Designing a Minibinder for a Streptomyces Regulatory Protein

The target is a regulatory protein from Streptomyces, or possibly one domain of it. Its binding site is a mostly helical surface bordered by the loop that ends the chain.

Target sequence: MTARERRALLDRRPAVTSWRRLLEAARREYSVSTESFEAQFESVFRESLHRLIGFLITAGARRVDAEDAVQMAFVELAHAWDSVTHPVAWVRRVSFRMWTKITARNHLYDLHDDLPESPQSNSSNDLVEKSQVVLFLRRLPPLQQTVMAFAYDGCSPLETAEATGMSTVNVRQNLHRARANLARILTAEGIC

Starting binder, 64 residues: SIKETMRKLLDKLFLYLLISDPDEAFKNFYKQFKKVYESSSEEDRKDLDEFEKFVKEMEKKMKQ

Modelled complex:
């Protein structure tokens, strides 16, 4: 069964609300010993879920978009499992790319969309205080926020370049600028 | 709450680590920690002592 056929099958299913359904779908297609796969996949999910959502929020994502992007990345991991050697690094990269696609789509809808209700309620529900790190990083220009979010998550400039499509030189330049700008902001706030 | 205070201190440490080397970052953290410690109740200082121990362990691991 090709990857295109596999994706078409998953697209026909009801909206997936849980891990087990995603895993069961992938398992049914491959008909192999699935106990080790299920345990390893669940381990990666449990290890990475909240960290990846937090990572994307640090990079500038709304919580809902971060959750959607991470979920889509894990669906893709389930499809690609046999070919992925470093699943945690892989899902970080894929979740970032999924989020950039969601953000581009939402920008187009924001130009044309006046939601009549609920979104203000969701904005109220998003009043849960965010960390000071996230709040200060959001004050940086977008590329500076992006490279700093990767650095905060422990990524090297090379890993950041691979995920973002930037050159490593450009990543390092934006890191330098981001650190200088953040230091300036923290000094003005009396934190430094 | 003392837990929220400790969370804010930890956030400051990570901000310092983002903009400076570890030695400078921890120096700035301990300066802020000392101010909080001196203004805290004796009961809250018990929690802060454990928090400081945790931060010192983290500092030790980062310098290895």
């Amino acid at each position: 069964m090709t990857a295109r056929e596999r994706r078409a099958l998953l697209d026909r299913r009801p909206a997936v609300t849980s891990w087990r359904r995603l895993l069961e779908a992938a398992r049914r297609e491959y008909s192999v010993s699935t106990e080790s796969f299920e345990a390893q996949f669940e381990s990666v999910f449990r290890e990475s879920l909240h960290r990846l959502i937090g990572f994307l929020i640090t990079a500038g994502a709304r919580r809902v978009d971060a959750e959607d992007a991470v979920q889509m990345a894990f669906v893709e991991l389930a499809h690609a499992w046999d070919s992925v050697t470093h699943p945690v690094a892989w899902v970080r990269r894929v979740s970032f790319r999924m989020w950039t696609k969601i953000t581009a789509r939402n920008h187009l809808y924001d130009l044309h969309d006046d939601l009549p209700e609920s979104p203000q309620s969701n904005s109220s529900n998003d009043l849960v205080e965010k960390s000071q790190v996230v709040l200060f990083l959001r004050r940086l220009p977008p590329l500076q926020q992006t490279v700093m979010a990767f650095a905060y998550d422990g990524c090297s400039p090379l890993e950041t370049a691979e995920a973002t499509g930037m050159s490593t030189v450009n990543v390092r330049q934006n890191l330098h600028r981001a650190r200088a700008n953040l230091a300036r902001i923290l000094t003005a706030e009396g934190i430094c | 709450s003392i837990k929220e205070t400790m969370r804010k201190l930890l956030d400051k440490l990570f901000l310092y680590l983002l903009i400076s080397d570890p030695d400078e970052a921890f120096k700035n953290f301990y300066k802020q920690f000392k101010k909080v410690y001196e203004s805290s109740s004796e009961e809250d200082r018990k929690d802060l002592d454990e928090f400081e121990k945790f931060v010192k362990e983290m500092e030790k691991k980062m310098k290895q």

At this site, the target's nonpolar Val133, Phe136, Met148, Leu182, Ala183 and Leu186 are joined by Gln132, Tyr152 and Arg179, with Gly190, Ile191 and Cys192 in the terminal loop. The binder meets them with its first helix, using Asp11, Lys12, Phe14, Leu15, Tyr16, Leu18 and Ile19. Throughout, residues numbered up to 64 are the binder's, and those above 120 are the target's.

All structures and binding effects described here are computed rather than measured. Each variant is made from the current lead, the best design so far, and compared with it. Changes carry forward only when a variant takes the lead.

1. Problem: State whether K12R is favourable or unfavourable for predicted binding.

Solution: Neither; it looks neutral. Lys12, on the binder's first helix, rests against the target's Ile191, and arginine does the same. Both offer a long carbon stem with a positive tip, which may explain why they are interchangeable here. The starting design remains the current lead.

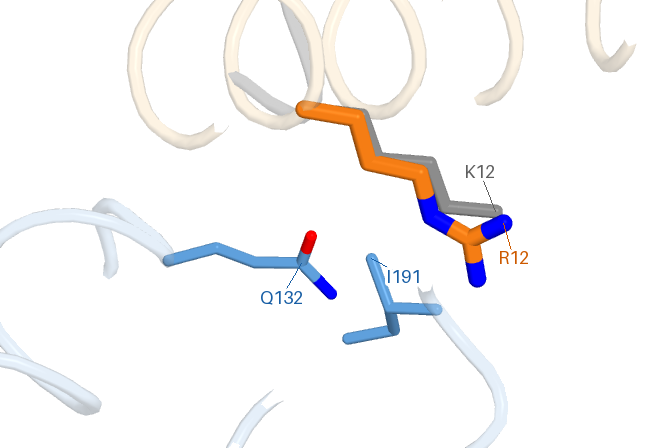
K12R beside target Gln132 and Ile191, with the old side chain in gray, the new one in orange and target residues in blue. Here and below, any dashes link polar atoms that lie close in one sampled model; the text counts only contacts that most of the models share.

2. Problem: Is the L10Q variant predicted to bind the target more strongly?

Solution: Yes, it appears to bind more strongly. Neither leucine nor glutamine at this first-helix position makes lasting contact with the target, so contacts do not explain the gain. A polar side chain may simply suit a position outside the interface. L10Q carries forward.

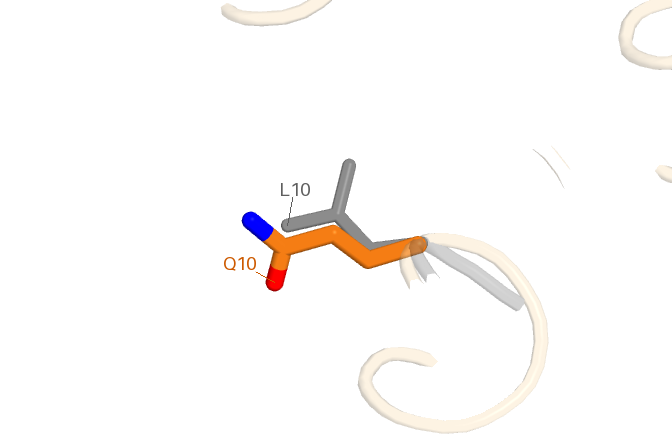
L10Q, with no target residue near enough to draw.

3. Problem: Is the L18K variant expected to be a stronger or weaker binder than the current lead?

Solution: Much weaker, by prediction. Leu18, on the first helix, lies against the target's Met148, Tyr152 and Leu182, while its backbone hydrogen-bonds to Arg179. With lysine, the binder cannot be placed reliably on the target. The likely reason is the cost of burying a charge among largely nonpolar neighbours. Leu18 stays.

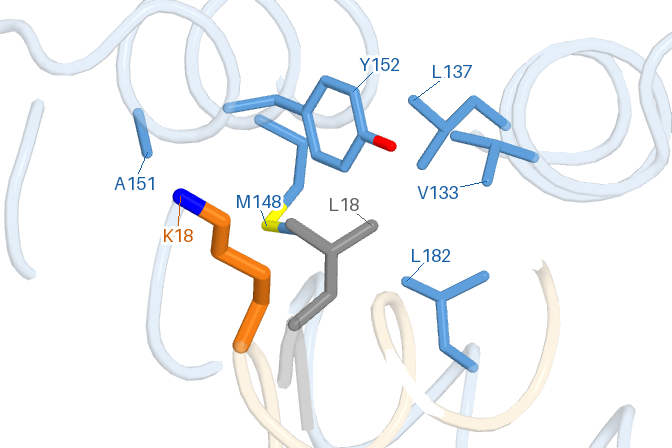
L18K among target Val133, Leu137, Met148, Ala151, Tyr152 and Leu182.

4. Problem: State whether D11Y is favourable or unfavourable for modelled binding.

Solution: Strongly unfavourable. Asp11, on the first helix, sits against the target's Gln132 and hydrogen-bonds to its backbone. The tyrosine variant has no dependable bound arrangement. A bulky, uncharged ring probably cannot reproduce the fit of a carboxylate near the target's main chain. The change is dropped.

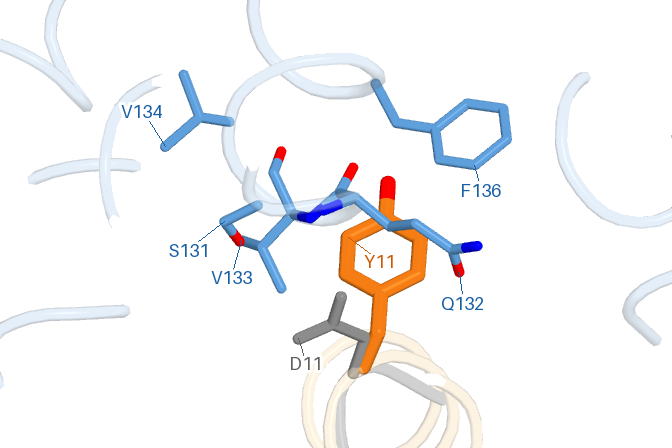
D11Y overlaid on the earlier design's pose, near target Ser131, Gln132, Val133, Val134 and Phe136.

5. Problem: Is the E38K variant predicted to bind the target more strongly?

Solution: No, it appears comparable. Position 38 is on the binder's second helix, where neither glutamate nor lysine consistently reaches the target. That is presumably why even a reversal of charge matters little. The current lead keeps Glu38.

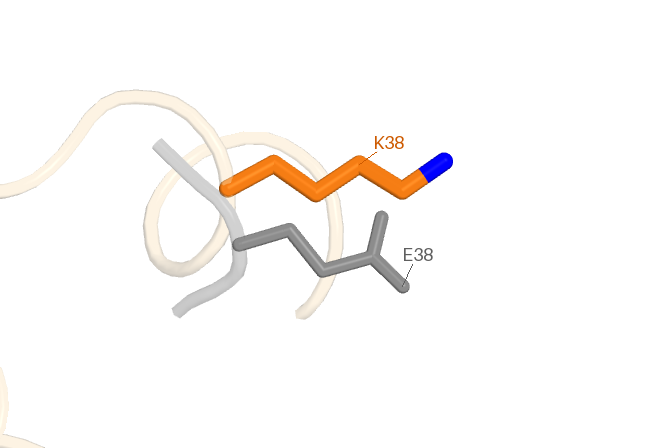
E38K, with no target residue close enough to show.

6. Problem: Is the F14A variant a stronger or weaker predicted binder than the current lead?

Solution: Stronger. Phe14, on the first helix, leans on the target's Tyr152, and the much smaller alanine still touches that residue. The ring therefore seems dispensable, and removing it may let the helix settle more comfortably, although the contacts alone do not show this. F14A joins L10Q in the current lead.

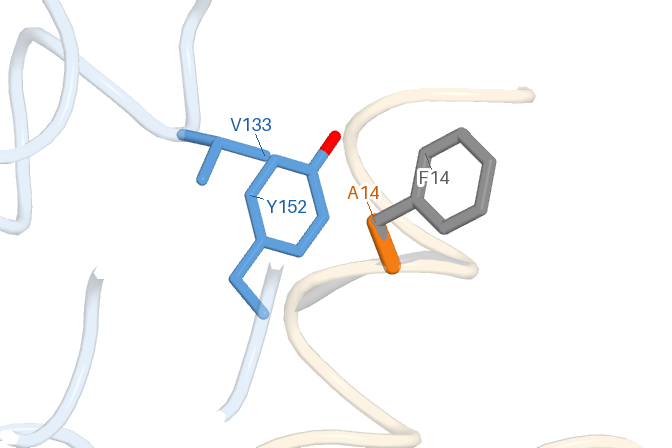
F14A beside target Val133 and Tyr152.

7. Problem: State whether K12I/N28M is favourable or unfavourable for predicted binding.

Solution: Favourable. In the current lead, Lys12 only grazes the target's Gln132 and Ile191, whereas isoleucine sits against Ile191. On the second helix, Asn28 has no regular partner on the target, while methionine just reaches Cys192. Added nonpolar surface beside the terminal loop plausibly helps, but neither change can be credited alone. Both carry forward.

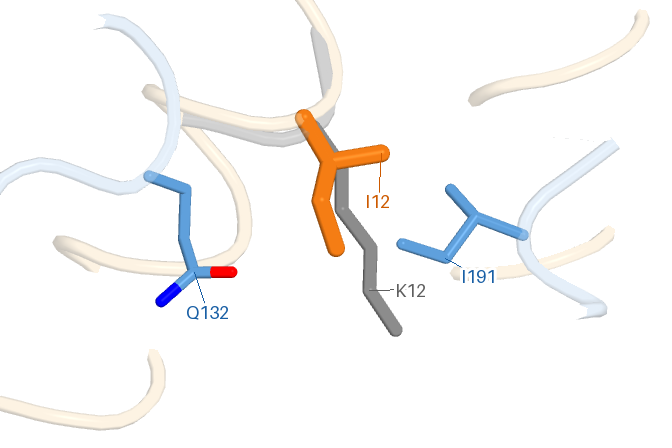
K12I beside target Gln132 and Ile191.

8. Problem: Is the D11E variant predicted to bind the target more strongly?

Solution: No, it appears comparable. Asp11 now touches the target's Ser131, Gln132 and Val133. Glutamate keeps the Ser131 and Gln132 contacts and the hydrogen bond to the Gln132 backbone. It adds a bond to the Gln132 side chain but loses touch with Val133. The site seems to accept either length of acidic side chain, and Asp11 stays.

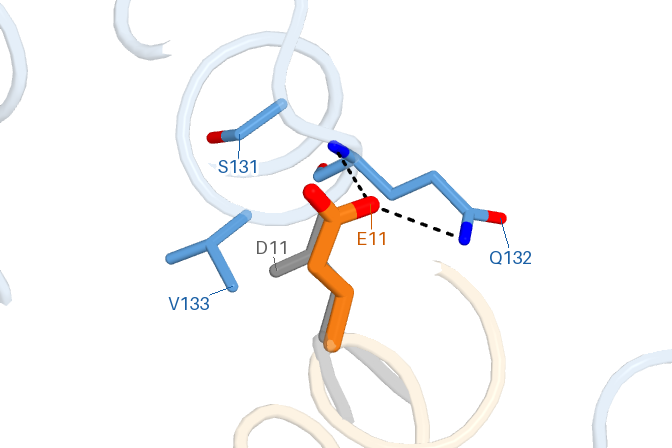
D11E beside target Ser131, Gln132 and Val133.

9. Problem: Is the E4M/Y16L variant expected to bind more strongly or more weakly than the current lead?

Solution: More strongly, as modelled. Near the start of the first helix, Met4 brushes the target's Leu127, where Glu4 has no lasting contact. Tyr16 lies against Ile191 and Cys192 and hydrogen-bonds to the Ile191 backbone; leucine gives up that bond and only skims both residues. Elsewhere, binder Lys8 settles against Gln132, Met28 closes on Cys192, and Gln32 gains a hydrogen bond to the Gly190 backbone. A smaller residue at 16 may help the second helix meet the loop, but the two changes are not tested separately. Both carry forward.

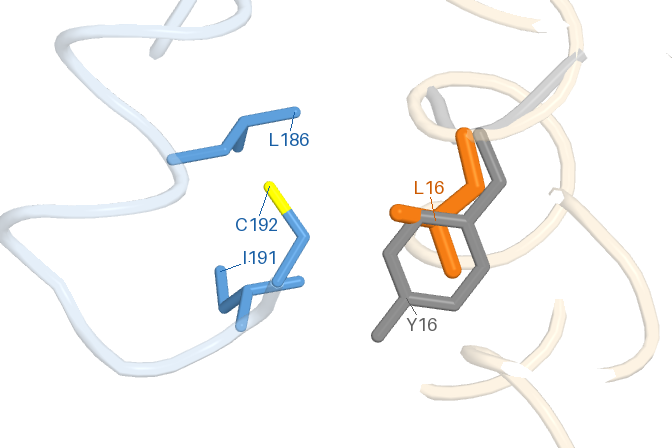
Y16L beside target Leu186, Ile191 and Cys192.

10. Problem: State whether Q32W is favourable or unfavourable for computed binding.

Solution: Neither; it looks neutral. Gln32, on the second helix, touches the target's Ile191 and hydrogen-bonds to the backbones of Gly190 and Ile191. Tryptophan forfeits those bonds but still rests on Ile191, and binder Leu16 makes firmer contact with Cys192. Nonpolar packing may offset the lost bonds. The current lead keeps Gln32.

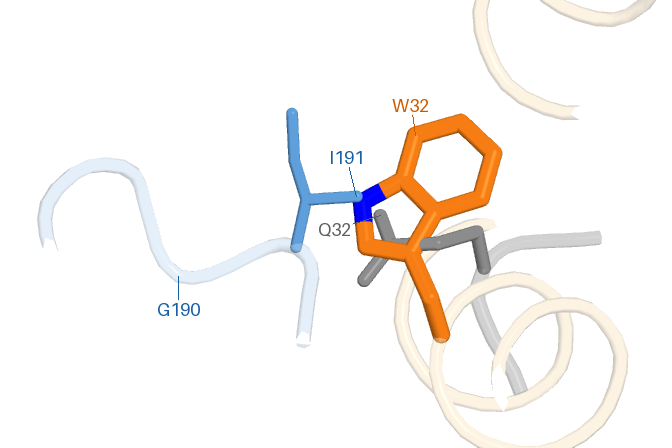
Q32W beside target Gly190 and Ile191.

11. Problem: Is the R7A variant predicted to bind the target more strongly?

Solution: No, it appears much the same. Neither Arg7 nor its replacement keeps in touch with the target. Alanine suits helices well, so the first helix probably loses little when this long side chain is trimmed. The change is not kept.

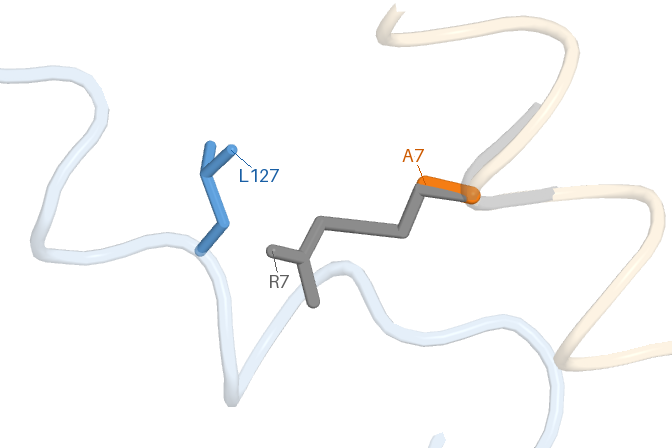
R7A near target Leu127.

12. Problem: Is the K8L variant a stronger or weaker predicted binder than the current lead?

Solution: Neither, about on par with it. Lys8, on the first helix, lies against the target's Gln132, and leucine preserves that contact. This suggests that the carbon portion of lysine matters more here than its charge. Lys8 stays.

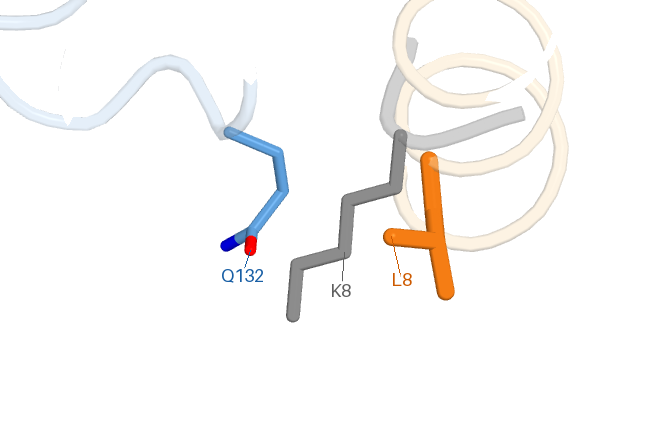
K8L beside target Gln132.

13. Problem: State whether D11Q/L18V is favourable or unfavourable for predicted binding.

Solution: Very unfavourable. Gln11 keeps aspartate's contacts with the target's Ser131 and Gln132, including the backbone hydrogen bond, but loses Val133. Val18, like leucine, touches Met148 and Tyr152 and bonds through its backbone to Arg179. Nearby, binder Leu15 loses Gln132 and Leu182, and Ile19 trades Leu186 for Arg179. Losing Val133 is unlikely to be the whole cause, since D11E does so harmlessly. The missing charge at 11, the shorter side chain at 18, or both may unsettle the helix. Neither change is kept.

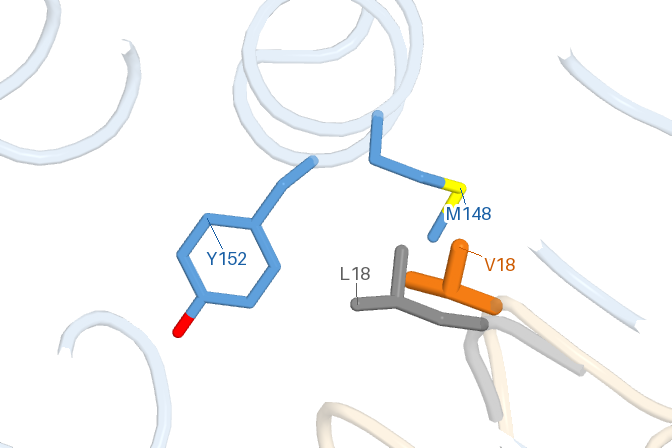
L18V beside target Met148 and Tyr152, with the old binder overlaid on the new pose.

14. Problem: Is the L16W variant predicted to bind the target more strongly?

Solution: No, it appears to bind more weakly. Leu16 lightly touches the target's Ile191 and Cys192, whereas tryptophan presses against Ala183 and Leu186, and the binder shifts. Its Leu15 loses Gln132 and Leu182, and its Ile19 moves from Leu186 to Arg179. The large ring seems to gain contacts at its neighbours' expense. Leu16 stays.

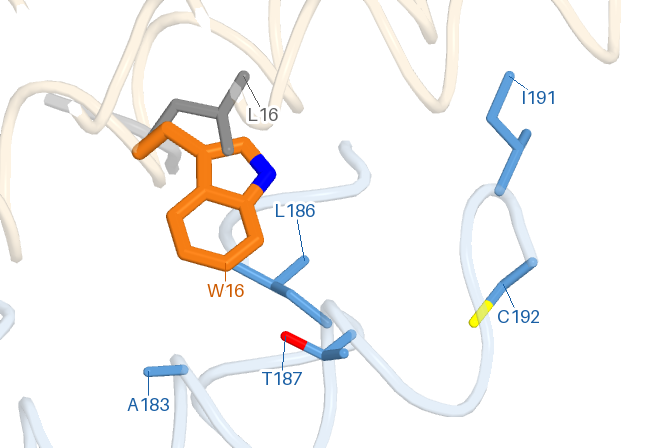
L16W among target Ala183, Leu186, Thr187, Ile191 and Cys192.

15. Problem: Is the R7G/D11T variant expected to be a stronger or weaker binder than the current lead?

Solution: Far weaker, as computed. Thr11 still touches the target's Gln132 but lacks aspartate's backbone hydrogen bond and its contacts with Ser131 and Val133. Gly7, unlike arginine, grazes Glu129. Binder Gln10 gains contact with Glu129 and Leu16 with Cys192, while Lys8 and Leu15 lose Gln132 and Met28 loses Cys192. Threonine may be a poor substitute for the acid, and flexible glycine may loosen the helix where alanine does not. Their effects cannot be separated, and both are dropped.

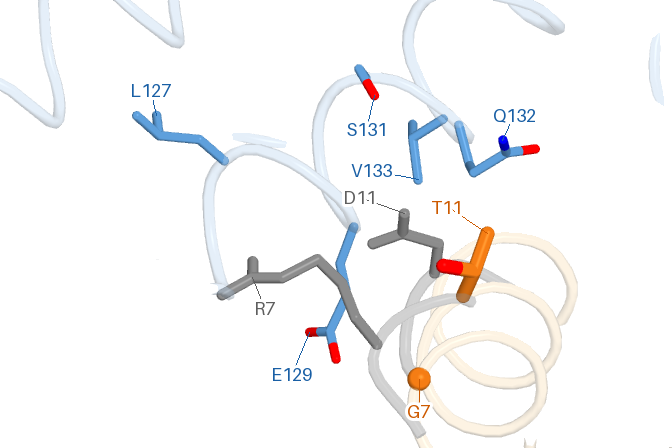
R7G/D11T near target Leu127, Glu129, Ser131, Gln132 and Val133.

16. Problem: State whether L15W/I19W is favourable or unfavourable for modelled binding.

Solution: Strongly unfavourable. On the first helix, Leu15 nestles among the target's Gln132, Val133, Phe136, Leu182 and Leu186, and Ile19 meets Leu182, Ala183 and Leu186. With both replaced by tryptophan, no trustworthy placement emerges. The rings are probably too large for this snug surface, though either change could be responsible. The current lead is unchanged.

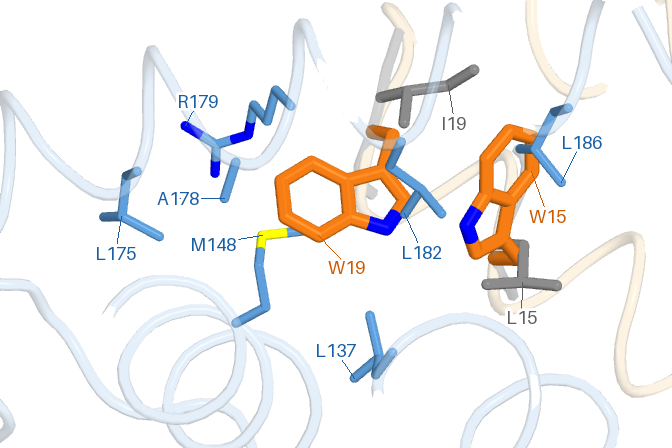
L15W/I19W overlaid on the earlier design's pose, near target Leu137, Met148, Arg179, Leu182 and Leu186.

17. Problem: Is the L18Q/Q32D variant predicted to bind the target more strongly?

Solution: No, it appears to bind far more weakly. Gln18 keeps leucine's contact with the target's Met148 and its backbone bond to Arg179, and adds another hydrogen bond to Arg179, but loses Tyr152. Asp32 loses glutamine's hold on Gly190 and Ile191. Elsewhere, binder Ile12, Leu16 and Ile19 gain contact with Gln132, Cys192 and Arg179 respectively, while Leu15 loses Gln132. Polarity at 18 and release of the loop are both plausible costs, but neither is isolated. Both changes are dropped.

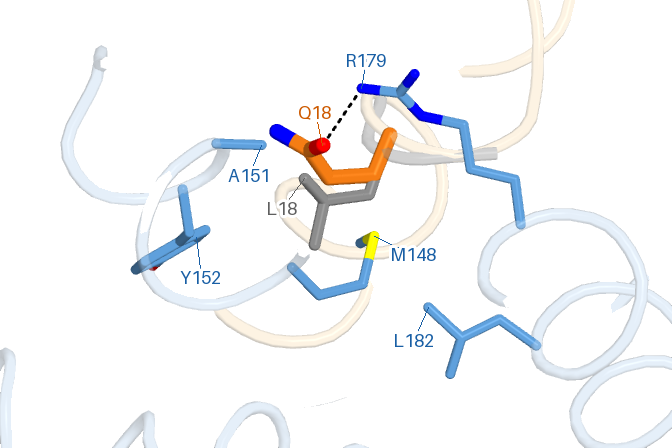
L18Q among target Met148, Ala151, Tyr152, Arg179 and Leu182.

18. Problem: Is the K35R variant a stronger or weaker predicted binder than the current lead?

Solution: Neither, about level with it. Lys35, on the second helix, only brushes the target's Gly190, as does arginine. Exchanging similar side chains at the edge of the interface evidently matters little. Lys35 stays.

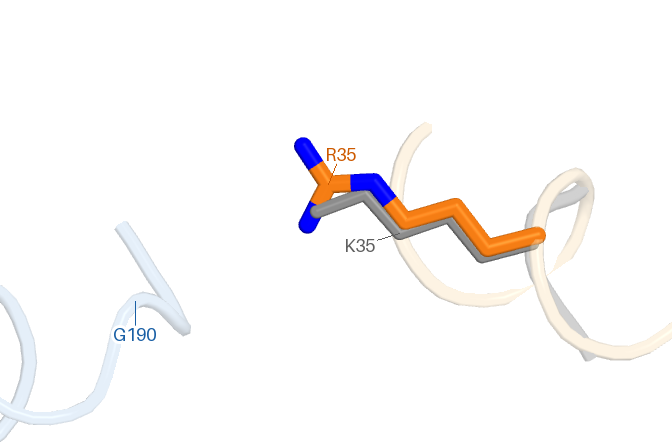
K35R beside target Gly190.

The best design overall is variant 9, which carries E4M/L10Q/K12I/F14A/Y16L/N28M. It is predicted to bind far better than the starting design, and its interface is modelled with confidence.

Final sequence: SIKMTMRKLQDILALLLLISDPDEAFKMFYKQFKKVYESSSEEDRKDLDEFEKFVKEMEKKMKQ

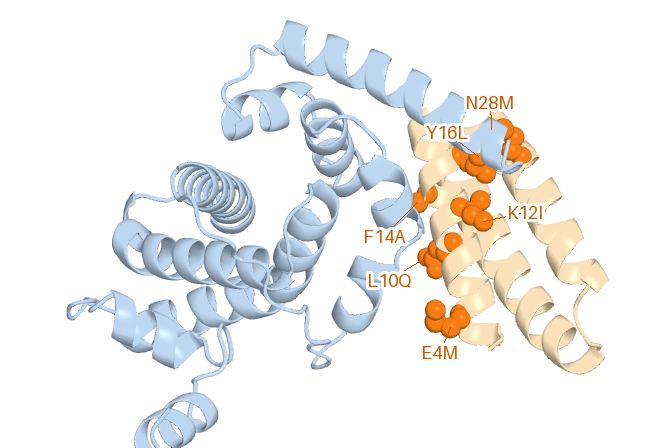
The final complex, with the target in pale blue, the binder in pale orange and side chains that differ from the start as orange spheres.

For this target, the predictions favour an interface carried by binder positions 11, 15, 18 and 19. Position 11 does best with an acid, aspartate or glutamate, that hydrogen-bonds to the target's Gln132 backbone. The others suit medium-sized nonpolar side chains: Leu15 against Val133, Phe136, Leu182 and Leu186; Leu18 against Met148 and Tyr152, with its backbone bonded to Arg179; and Ile19 against Leu182, Ala183 and Leu186.

Around this core, the predictions prefer small alanine at 14 and polar glutamine at 10. Met28 and Gln32 engage the target's terminal loop, although tryptophan also serves at 32. Ile12 with Met28, and Met4 with Leu16, are supported only as pairs. Positions 7, 8, 35 and 38 show some freedom.

The clearest things to avoid are lysine at 18, tyrosine at 11 and, less severely, tryptophan at 16. Paired changes also caution against uncharged replacements at 11, shorter or polar residues at 18, and large rings at 15 and 19. A new contact seems to offer little when it disturbs the fit of the first helix.